# Side-chain replacements in a minibinder against a CBS domain protein

The target is a CBS domain protein from Cytophagales.

Target sequence: MIAKDLINYMIPPLKPQDKVSKAKQWMDELRLSELPVVDNGVFVGLIDEELLLNDELKYPNIGDYPLLGQKCTVGAGNHYYDVLKTSNIEGFRIVAVIDELNQYLGVVSIEDVVEAFAKNSSVSTPGAILGLRLKFNDYSLTEISRIIESNEVKILSSYLSPHSEDPNDLHLTLKLNKEDISHIISQLEEAGFTVESAHNTASSSFDEKERIDILMKYLKI

Starting binder sequence: DDFDDRRRRRRRRREELVEAVLAAFTFFENGEFDAIDELLEDAEGDPEIQDILIALLSFMQEMSS

Co-folded model of the target and the binder:
Amino acid sequence: MIAKDLINYMIPPLKPQDKVSKAKQWMDELRLSELPVVDNGVFVGLIDEELLLNDELKYPNIGDYPLLGQKCTVGAGNHYYDVLKTSNIEGFRIVAVIDELNQYLGVVSIEDVVEAFAKNSSVSTPGAILGLRLKFNDYSLTEISRIIESNEVKILSSYLSPHSEDPNDLHLTLKLNKEDISHIISQLEEAGFTVESAHNTASSSFDEKERIDILMKYLKI
Amino acid sequence: DDFDDRRRRRRRRREELVEAVLAAFTFFENGEFDAIDELLEDAEGDPEIQDILIALLSFMQEMSS
Repeated sequence: MIAKDLINYMIPPLKPQDKVSKAKQWMDELRLSELPVVDNGVFVGLIDEELLLNDELKYPNIGDYPLLGQKCTVGAGNHYYDVLKTSNIEGFRIVAVIDELNQYLGVVSIEDVVEAFAKNSSVSTPGAILGLRLKFNDYSLTEISRIIESNEVKILSSYLSPHSEDPNDLHLTLKLNKEDISHIISQLEEAGFTVESAHNTASSSFDEKERIDILMKYLKI
Repeated sequence: DDFDDRRRRRRRRREELVEAVLAAFTFFENGEFDAIDELLEDAEGDPEIQDILIALLSFMQEMSS
């Protein structure tokens, strides 16, 4: 996913001549604490809700405020990872998208990135999450993959980290496309791998209390 | 009002997702693996957040190699 494809066209840019009241109204309606400011097709910065609430700064026009986030930008062809990185470095939750001619194309919010990621990632596929403890020299993606694939199951995502209890060990986290992985767990243990955790939404090990707690969370809200 | 309560819950849920993603991103960039492990452990009761975090961390690790 590239930044151009993630632009949120429901977030309009302000102009320097726009009034503070318009900015406040848009922030309230859009549920945003920041809005982009664009002058003749060029991104000039972000206006921040805190800046507008500062009693010592009472200017009529947005352009009179000390705008922020002038470098909170990505190119149209940049990956969404660059949007997250720029947001983190610059400290804003919207990132302006510019083209090769430095013209403003729109903004991407971090919410838009997260929502797009949730729709286009392994998250939309039901399945178990499996945690394995490995010694560094015992690690074998080929053998683990072979065991899992022999059950007609796919690894959707994998994350490898140092084990929290012993830095000589590794922790491998896997997202699979099957919820009931009890047979896979048995085969992995027979092959000498240590299974530390397994979580799913609908297996026989799925706690009925856990389902009820999830439902109660949604019902209570 | 039921309608307003539903909108408030959705807004709170989206903020929860965003905060989890930003925390995971920050911890990964800083090499704070124990903090990532704690974040994933805390997400065990929330399959959506857990899935999003694992997918993100998987991608970030792939991009780092």

All structures and outcomes here are computed predictions, and none has been measured in an experiment.

1. With Leu22→Met + Ala43→Tyr, the binder is predicted to bind the target more tightly. In binder helix 1, Met22 rests against target Ile110, as leucine did. In helix 2, Ala43 had no steady partner, whereas the larger tyrosine reaches target Ile214. This added hydrophobic contact may explain the gain, although neither replacement is tested alone. The mutant becomes the working design.

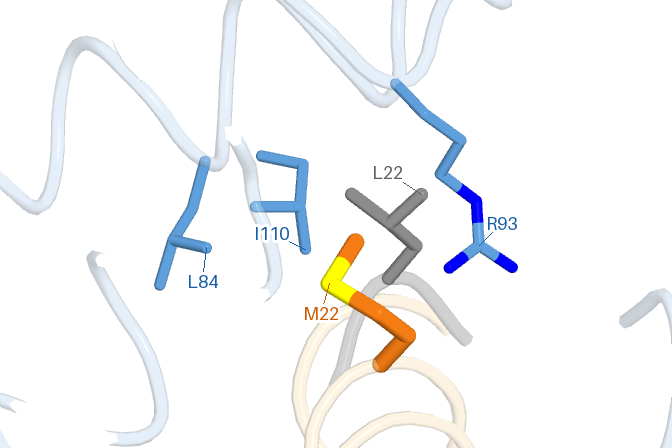
Leu22→Met near target Leu84, Arg93 and Ile110, with the old side chain in gray, the new one in orange and target residues in blue. The close-ups each come from a single predicted structure, whose polar contacts are dashed; the discussion ignores those that don't recur across predictions.

2. For Glu44→Lys + Asp51→Arg, the prediction is severely impaired binding. Binder loop residue 44 loses its contact with target His199. In helix 3, Asp51 lay against target Val123 and formed a salt bridge with target Lys175, while arginine only grazes target Ser203. Repulsion from Lys175 plausibly contributes, but the two charge reversals cannot be separated. Both are discarded.

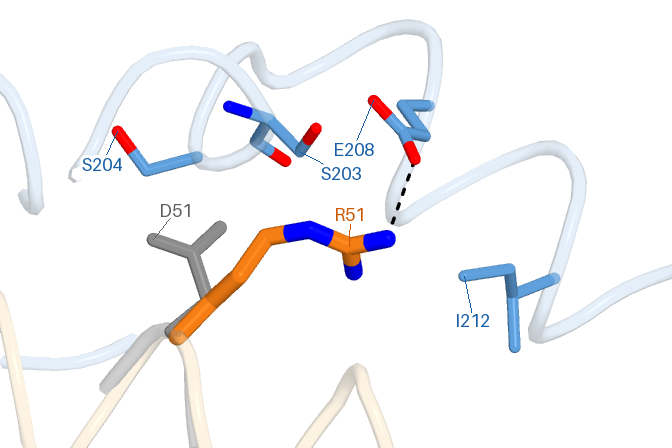
Asp51→Arg, with the old binder laid onto the new pose, near target Ser203, Ser204, Glu208 and Ile212.

3. Once Arg14→Lys is in the sequence, affinity is expected to stay about the same. Both side chains are long and positive, and both form a salt bridge from helix 1 to target Glu115, which suggests that either will serve. The working design keeps Arg14.

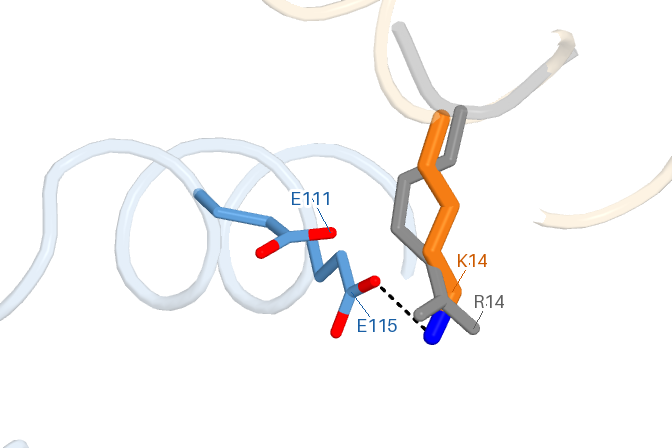
Arg14→Lys beside target Glu111 and Glu115.

4. With Tyr43→Phe + Leu57→Pro, the binder is predicted to bind far less tightly. Binder Tyr43 touched target Ile214 and binder Leu57 touched target Tyr159, but the mutant cannot be placed reliably, so its contacts are unknown. Phenylalanine merely removes a hydroxyl, whereas proline removes a backbone hydrogen bond donor within helix 3 and seems the likelier cause. Neither is kept.

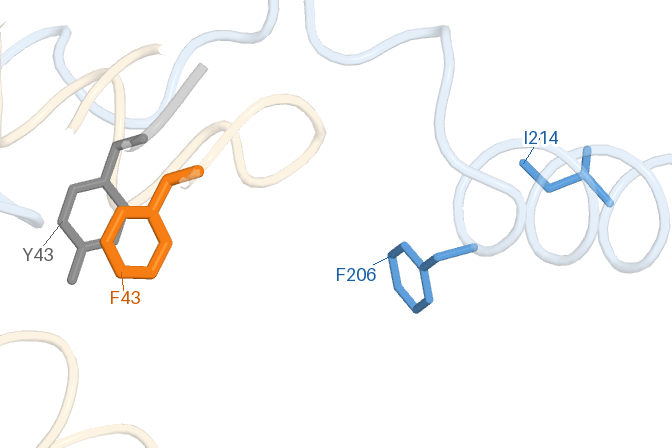
Tyr43→Phe with target Phe206 and Ile214.

5. Modelling Asp51→Gln gives improved binding to the target. The binder's salt bridge to target Lys175 becomes a hydrogen bond, and the side chain now lies against target Thr201 instead of Val123. A negative charge is apparently unnecessary here: a longer, neutral amide can engage the lysine without the repulsion that arginine would face. Gln51 joins the working design.

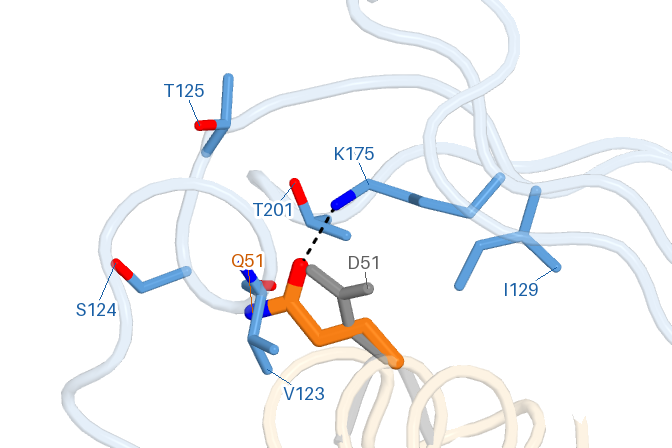
Asp51→Gln among target Val123, Ile129, Lys175 and Thr201.

6. Once Glu16→Asp + Phe25→Trp are in helix 1, predicted affinity is much lower. The shorter Asp16 gives up a salt bridge with target Arg211 and touches target Leu215 instead. Trp25 meets the same target residues as phenylalanine (Tyr81, Leu84, Lys85 and Asn88), but binder Glu29 loses its hydrogen bond to Tyr81. Reduced reach, crowding by the larger ring, or both could be responsible. The mutant is set aside.

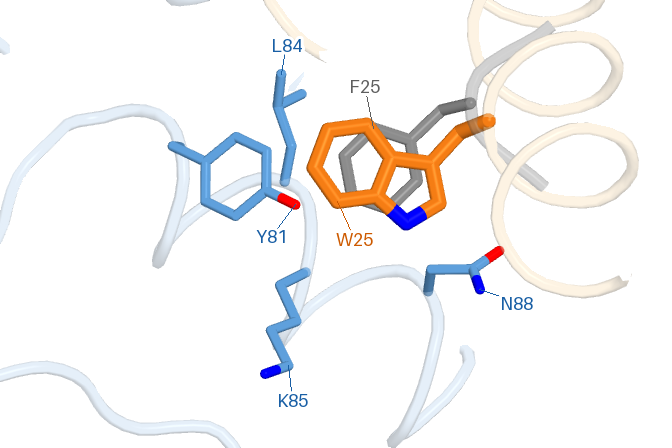
Phe25→Trp against target Tyr81, Leu84, Lys85 and Asn88.

7. With Asp42→Gly + Phe59→Met, the modelled binder holds the target about as tightly as before. Glycine in helix 2 forfeits a salt bridge with target Lys217 and a hydrogen bond to target Tyr218. In helix 3, residue 59 moves from target His79 to target Tyr80 and Tyr81. A loss and a gain may cancel, or both may be small. The working design is unchanged.

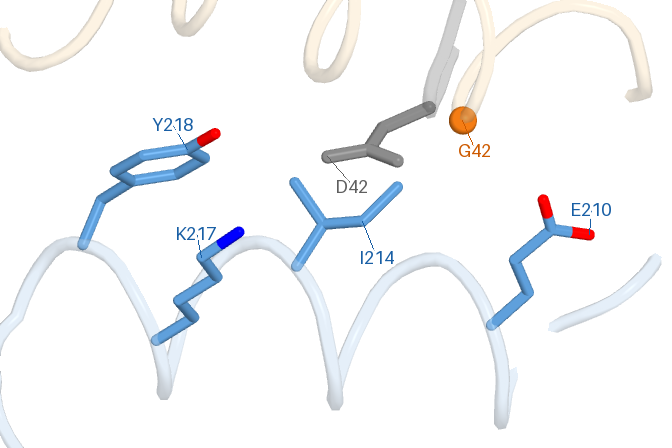
Asp42→Gly near target Ile214, Lys217 and Tyr218.

8. For Asp37→Asn, the prediction is essentially unaltered binding. This helix 2 residue keeps its hydrogen bond to target Ser161 and adds one to the backbone of target Pro162, as an amide donor can. The extra bond brings no evident benefit, perhaps because it only replaces one with water. Asp37 stays.

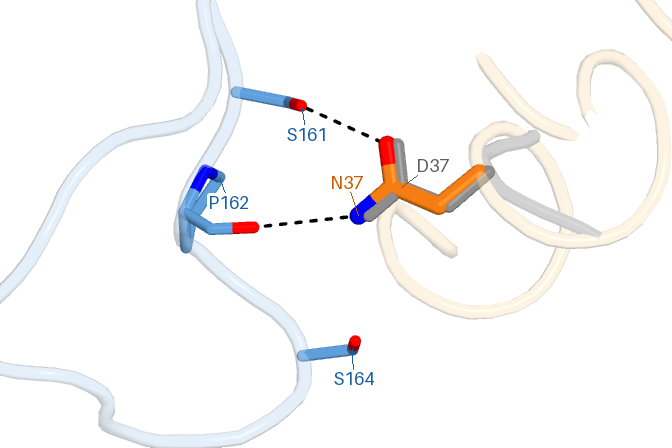
Asp37→Asn beside target Ser161, Pro162 and Ser164.

9. Once Asp37→Lys + Ser58→Lys are in the sequence, affinity is expected to fall sharply. Binder Asp37 bonded to target Ser161, while binder Ser58 sat against target Ser157 and bonded to the backbone of Ser158. The binder now shifts, placing Lys37 by target Asp213 and Met216, and Lys58 by target Leu215 and Tyr218. Long lysines probably fit poorly where short polar groups met the target strand, though either could dominate. Both are rejected.

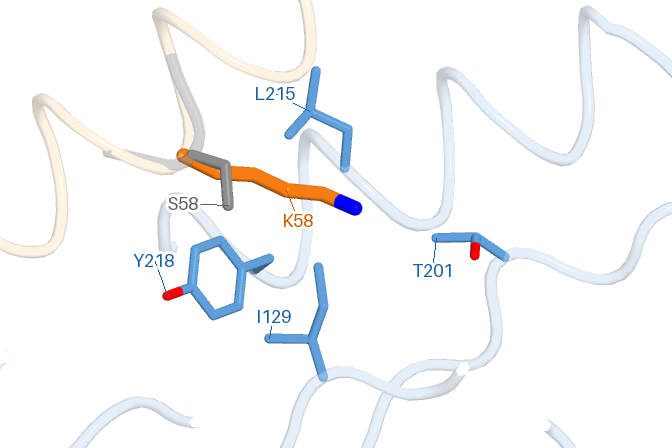
Ser58→Lys, with the old binder laid onto the new pose, near target Ile129, Thr201, Leu215 and Tyr218.

10. With Leu57→Ala + Phe59→Glu, the binder is predicted to bind more tightly. In helix 3, Ala57 still touches target Tyr159 despite its small size. Phe59 lay against target His79, whereas Glu59 hydrogen bonds to target Tyr80 and Tyr81. Binder Glu29 also trades its bond to target Tyr81 for a salt bridge with target Lys85. The new polar contacts may account for the gain, but the credit belongs to the pair, and both enter the working design.

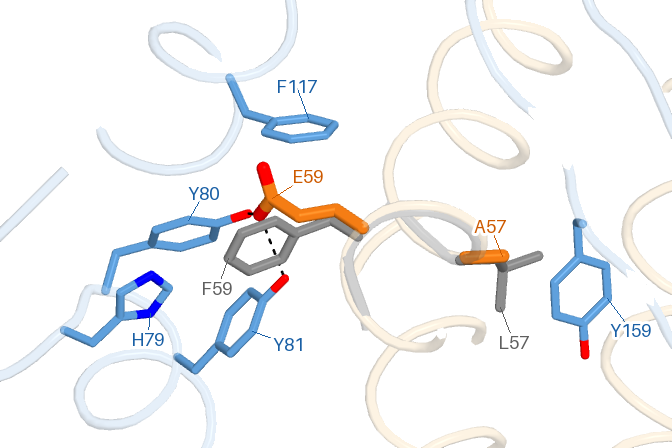
Leu57→Ala + Phe59→Glu with target His79, Tyr80, Tyr81, Phe117 and Tyr159.

11. Modelling Phe33→Glu + Ala57→Pro gives greatly impaired binding. Phe33, in helix 2, only brushed target Tyr159, and glutamate finds no lasting partner. Binder Pro57 touches that tyrosine just as alanine did, so these contacts explain little. Proline at 57 has now accompanied two large losses, which suggests strain in helix 3. The mutant is discarded.

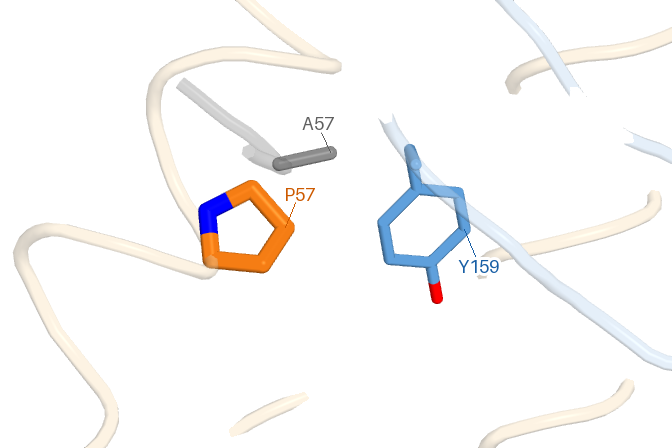
Ala57→Pro beside target Tyr159.

12. Once Arg12→Glu + Phe33→Ala are in the sequence, computed affinity is nearly unchanged. Residue 12 in helix 1 loses its salt bridge with target Glu208, and binder Ala33 only skims target Tyr159 and Pro162. Neither the bridge nor the ring seems essential, which adds to the suspicion of proline in the previous mutant. The working design retains Arg12 and Phe33.

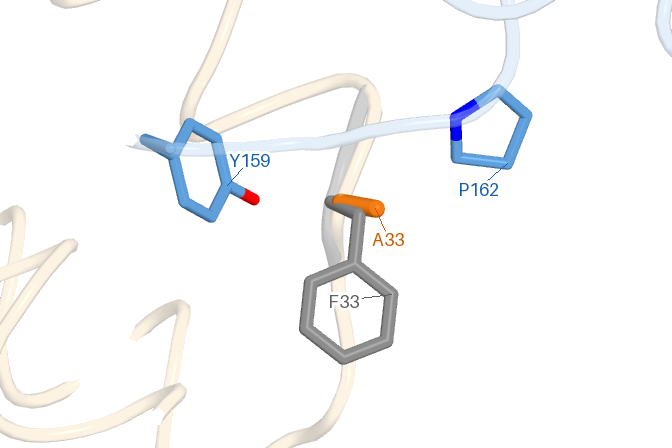
Phe33→Ala near target Tyr159 and Pro162.

13. With Leu56→Phe, the binder is expected to bind about as tightly. This helix 3 residue stays on target Phe117 and now reaches target Leu84 too. However, binder Glu59 loses its hold on target Tyr81 while binder Glu29 regains its bond there, so the ring may redistribute contacts without net benefit. Leu56 remains.

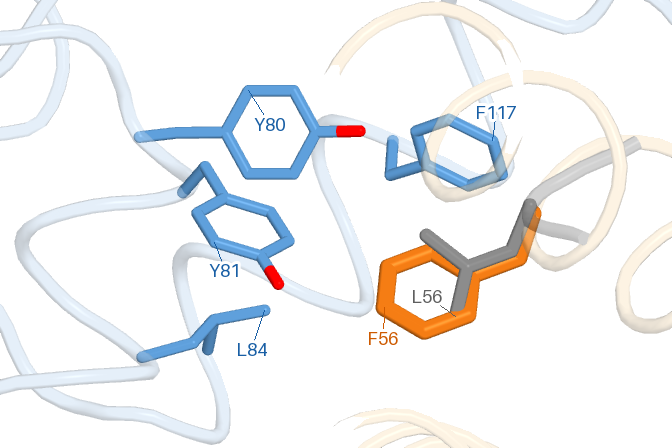
Leu56→Phe among target Tyr80, Tyr81, Leu84 and Phe117.

14. For Asp34→Leu, the prediction is little change in binding. Aspartate in helix 2 had no persistent contact, and leucine reaches target Ser164. A small polar serine probably offers too little hydrophobic surface to reward it. The replacement is not carried forward.

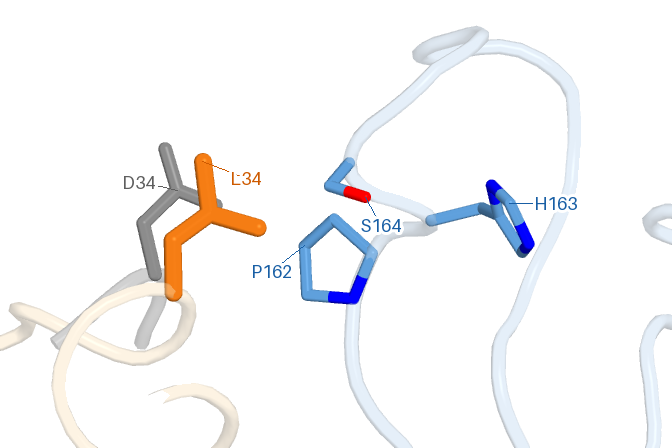
Asp34→Leu near target Pro162, His163 and Ser164.

15. Once Ile52→Leu is in the sequence, predicted affinity is much the same. Both isomers sit between helix 3 and target Phe117, Ala118 and Val123. This hydrophobic patch appears indifferent to where the side chain branches. The working design keeps Ile52.

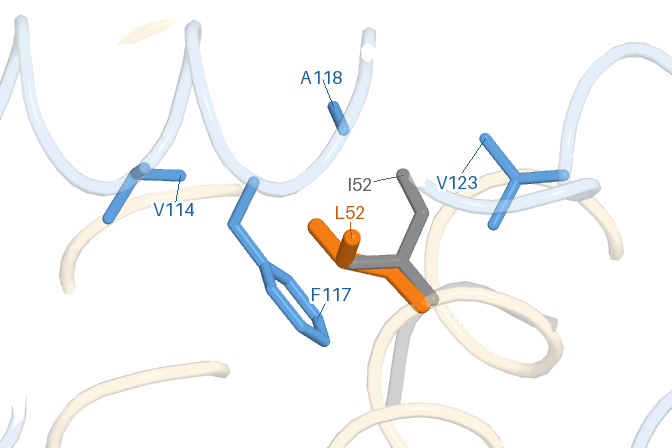
Ile52→Leu with target Val114, Phe117, Ala118 and Val123.

16. With Phe33→Trp + Glu38→Ala in helix 2, the binder is predicted to bind about equally well. Even tryptophan makes only glancing contact with target Tyr159 and Pro162. Ala38 gives up a salt bridge with target Lys217 and scarcely reaches target Tyr218. Both positions seem peripheral, though offsetting effects are possible. Neither replacement is adopted.

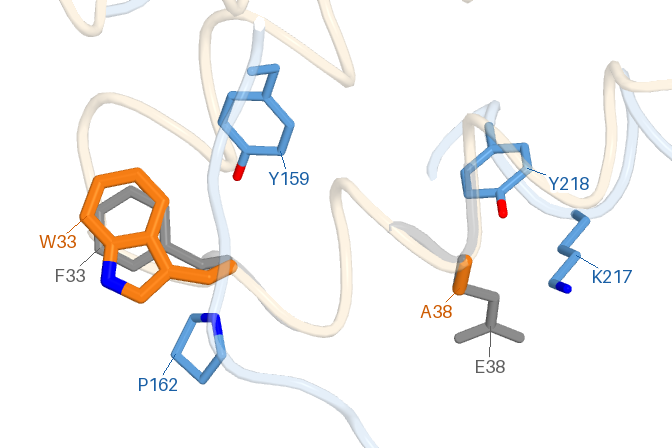
Phe33→Trp + Glu38→Ala with target Tyr159, Pro162, Lys217 and Tyr218.

The best design overall is mutant 10, which carries Leu22→Met + Ala43→Tyr + Asp51→Gln + Leu57→Ala + Phe59→Glu. Its interface is modelled with confidence, and its predicted binding is far better than that of the starting binder.

Final binder sequence: DDFDDRRRRRRRRREELVEAVMAAFTFFENGEFDAIDELLEDYEGDPEIQQILIALASEMQEMSS

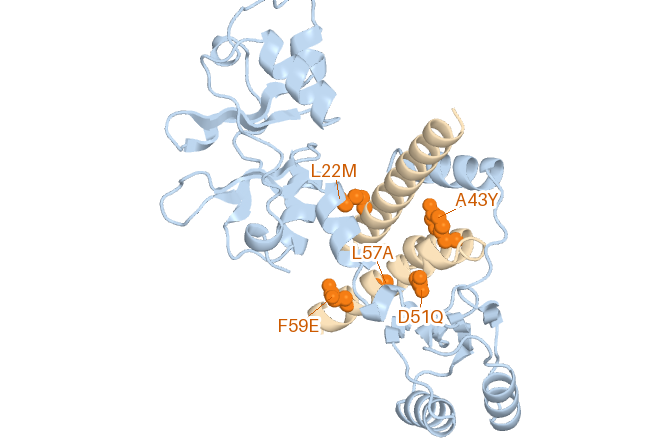
The whole final complex, with the target in pale blue, the binder in pale orange and side chains that differ from the start as orange spheres.

The predictions favor a binder that covers the target's hydrophobic patches. Binder Val18, Val21, Met22 and Phe25 cover the surface around target Leu84, Ile110 and Val114. Binder Ile52, Ala55 and Leu56 gather around target Phe117, and binder Tyr43 reaches target Ile214. Around these patches, the favored design has a neutral amide at 51 for target Lys175, and glutamate at 59 for target Tyr80 and Tyr81, together with alanine at 57. Short polar side chains at 37 and 58 meet the target strand from Ser157 to Pro162.

Binder positions 12, 14, 33, 34 and 38 appear more forgiving. The predictions argue against proline at 57, positive charges at 44 and 51 together, lysines at 37 and 58 together, and aspartate at 16 combined with tryptophan at 25. Each of these warnings rests on paired replacements, so the share of any single residue remains an inference.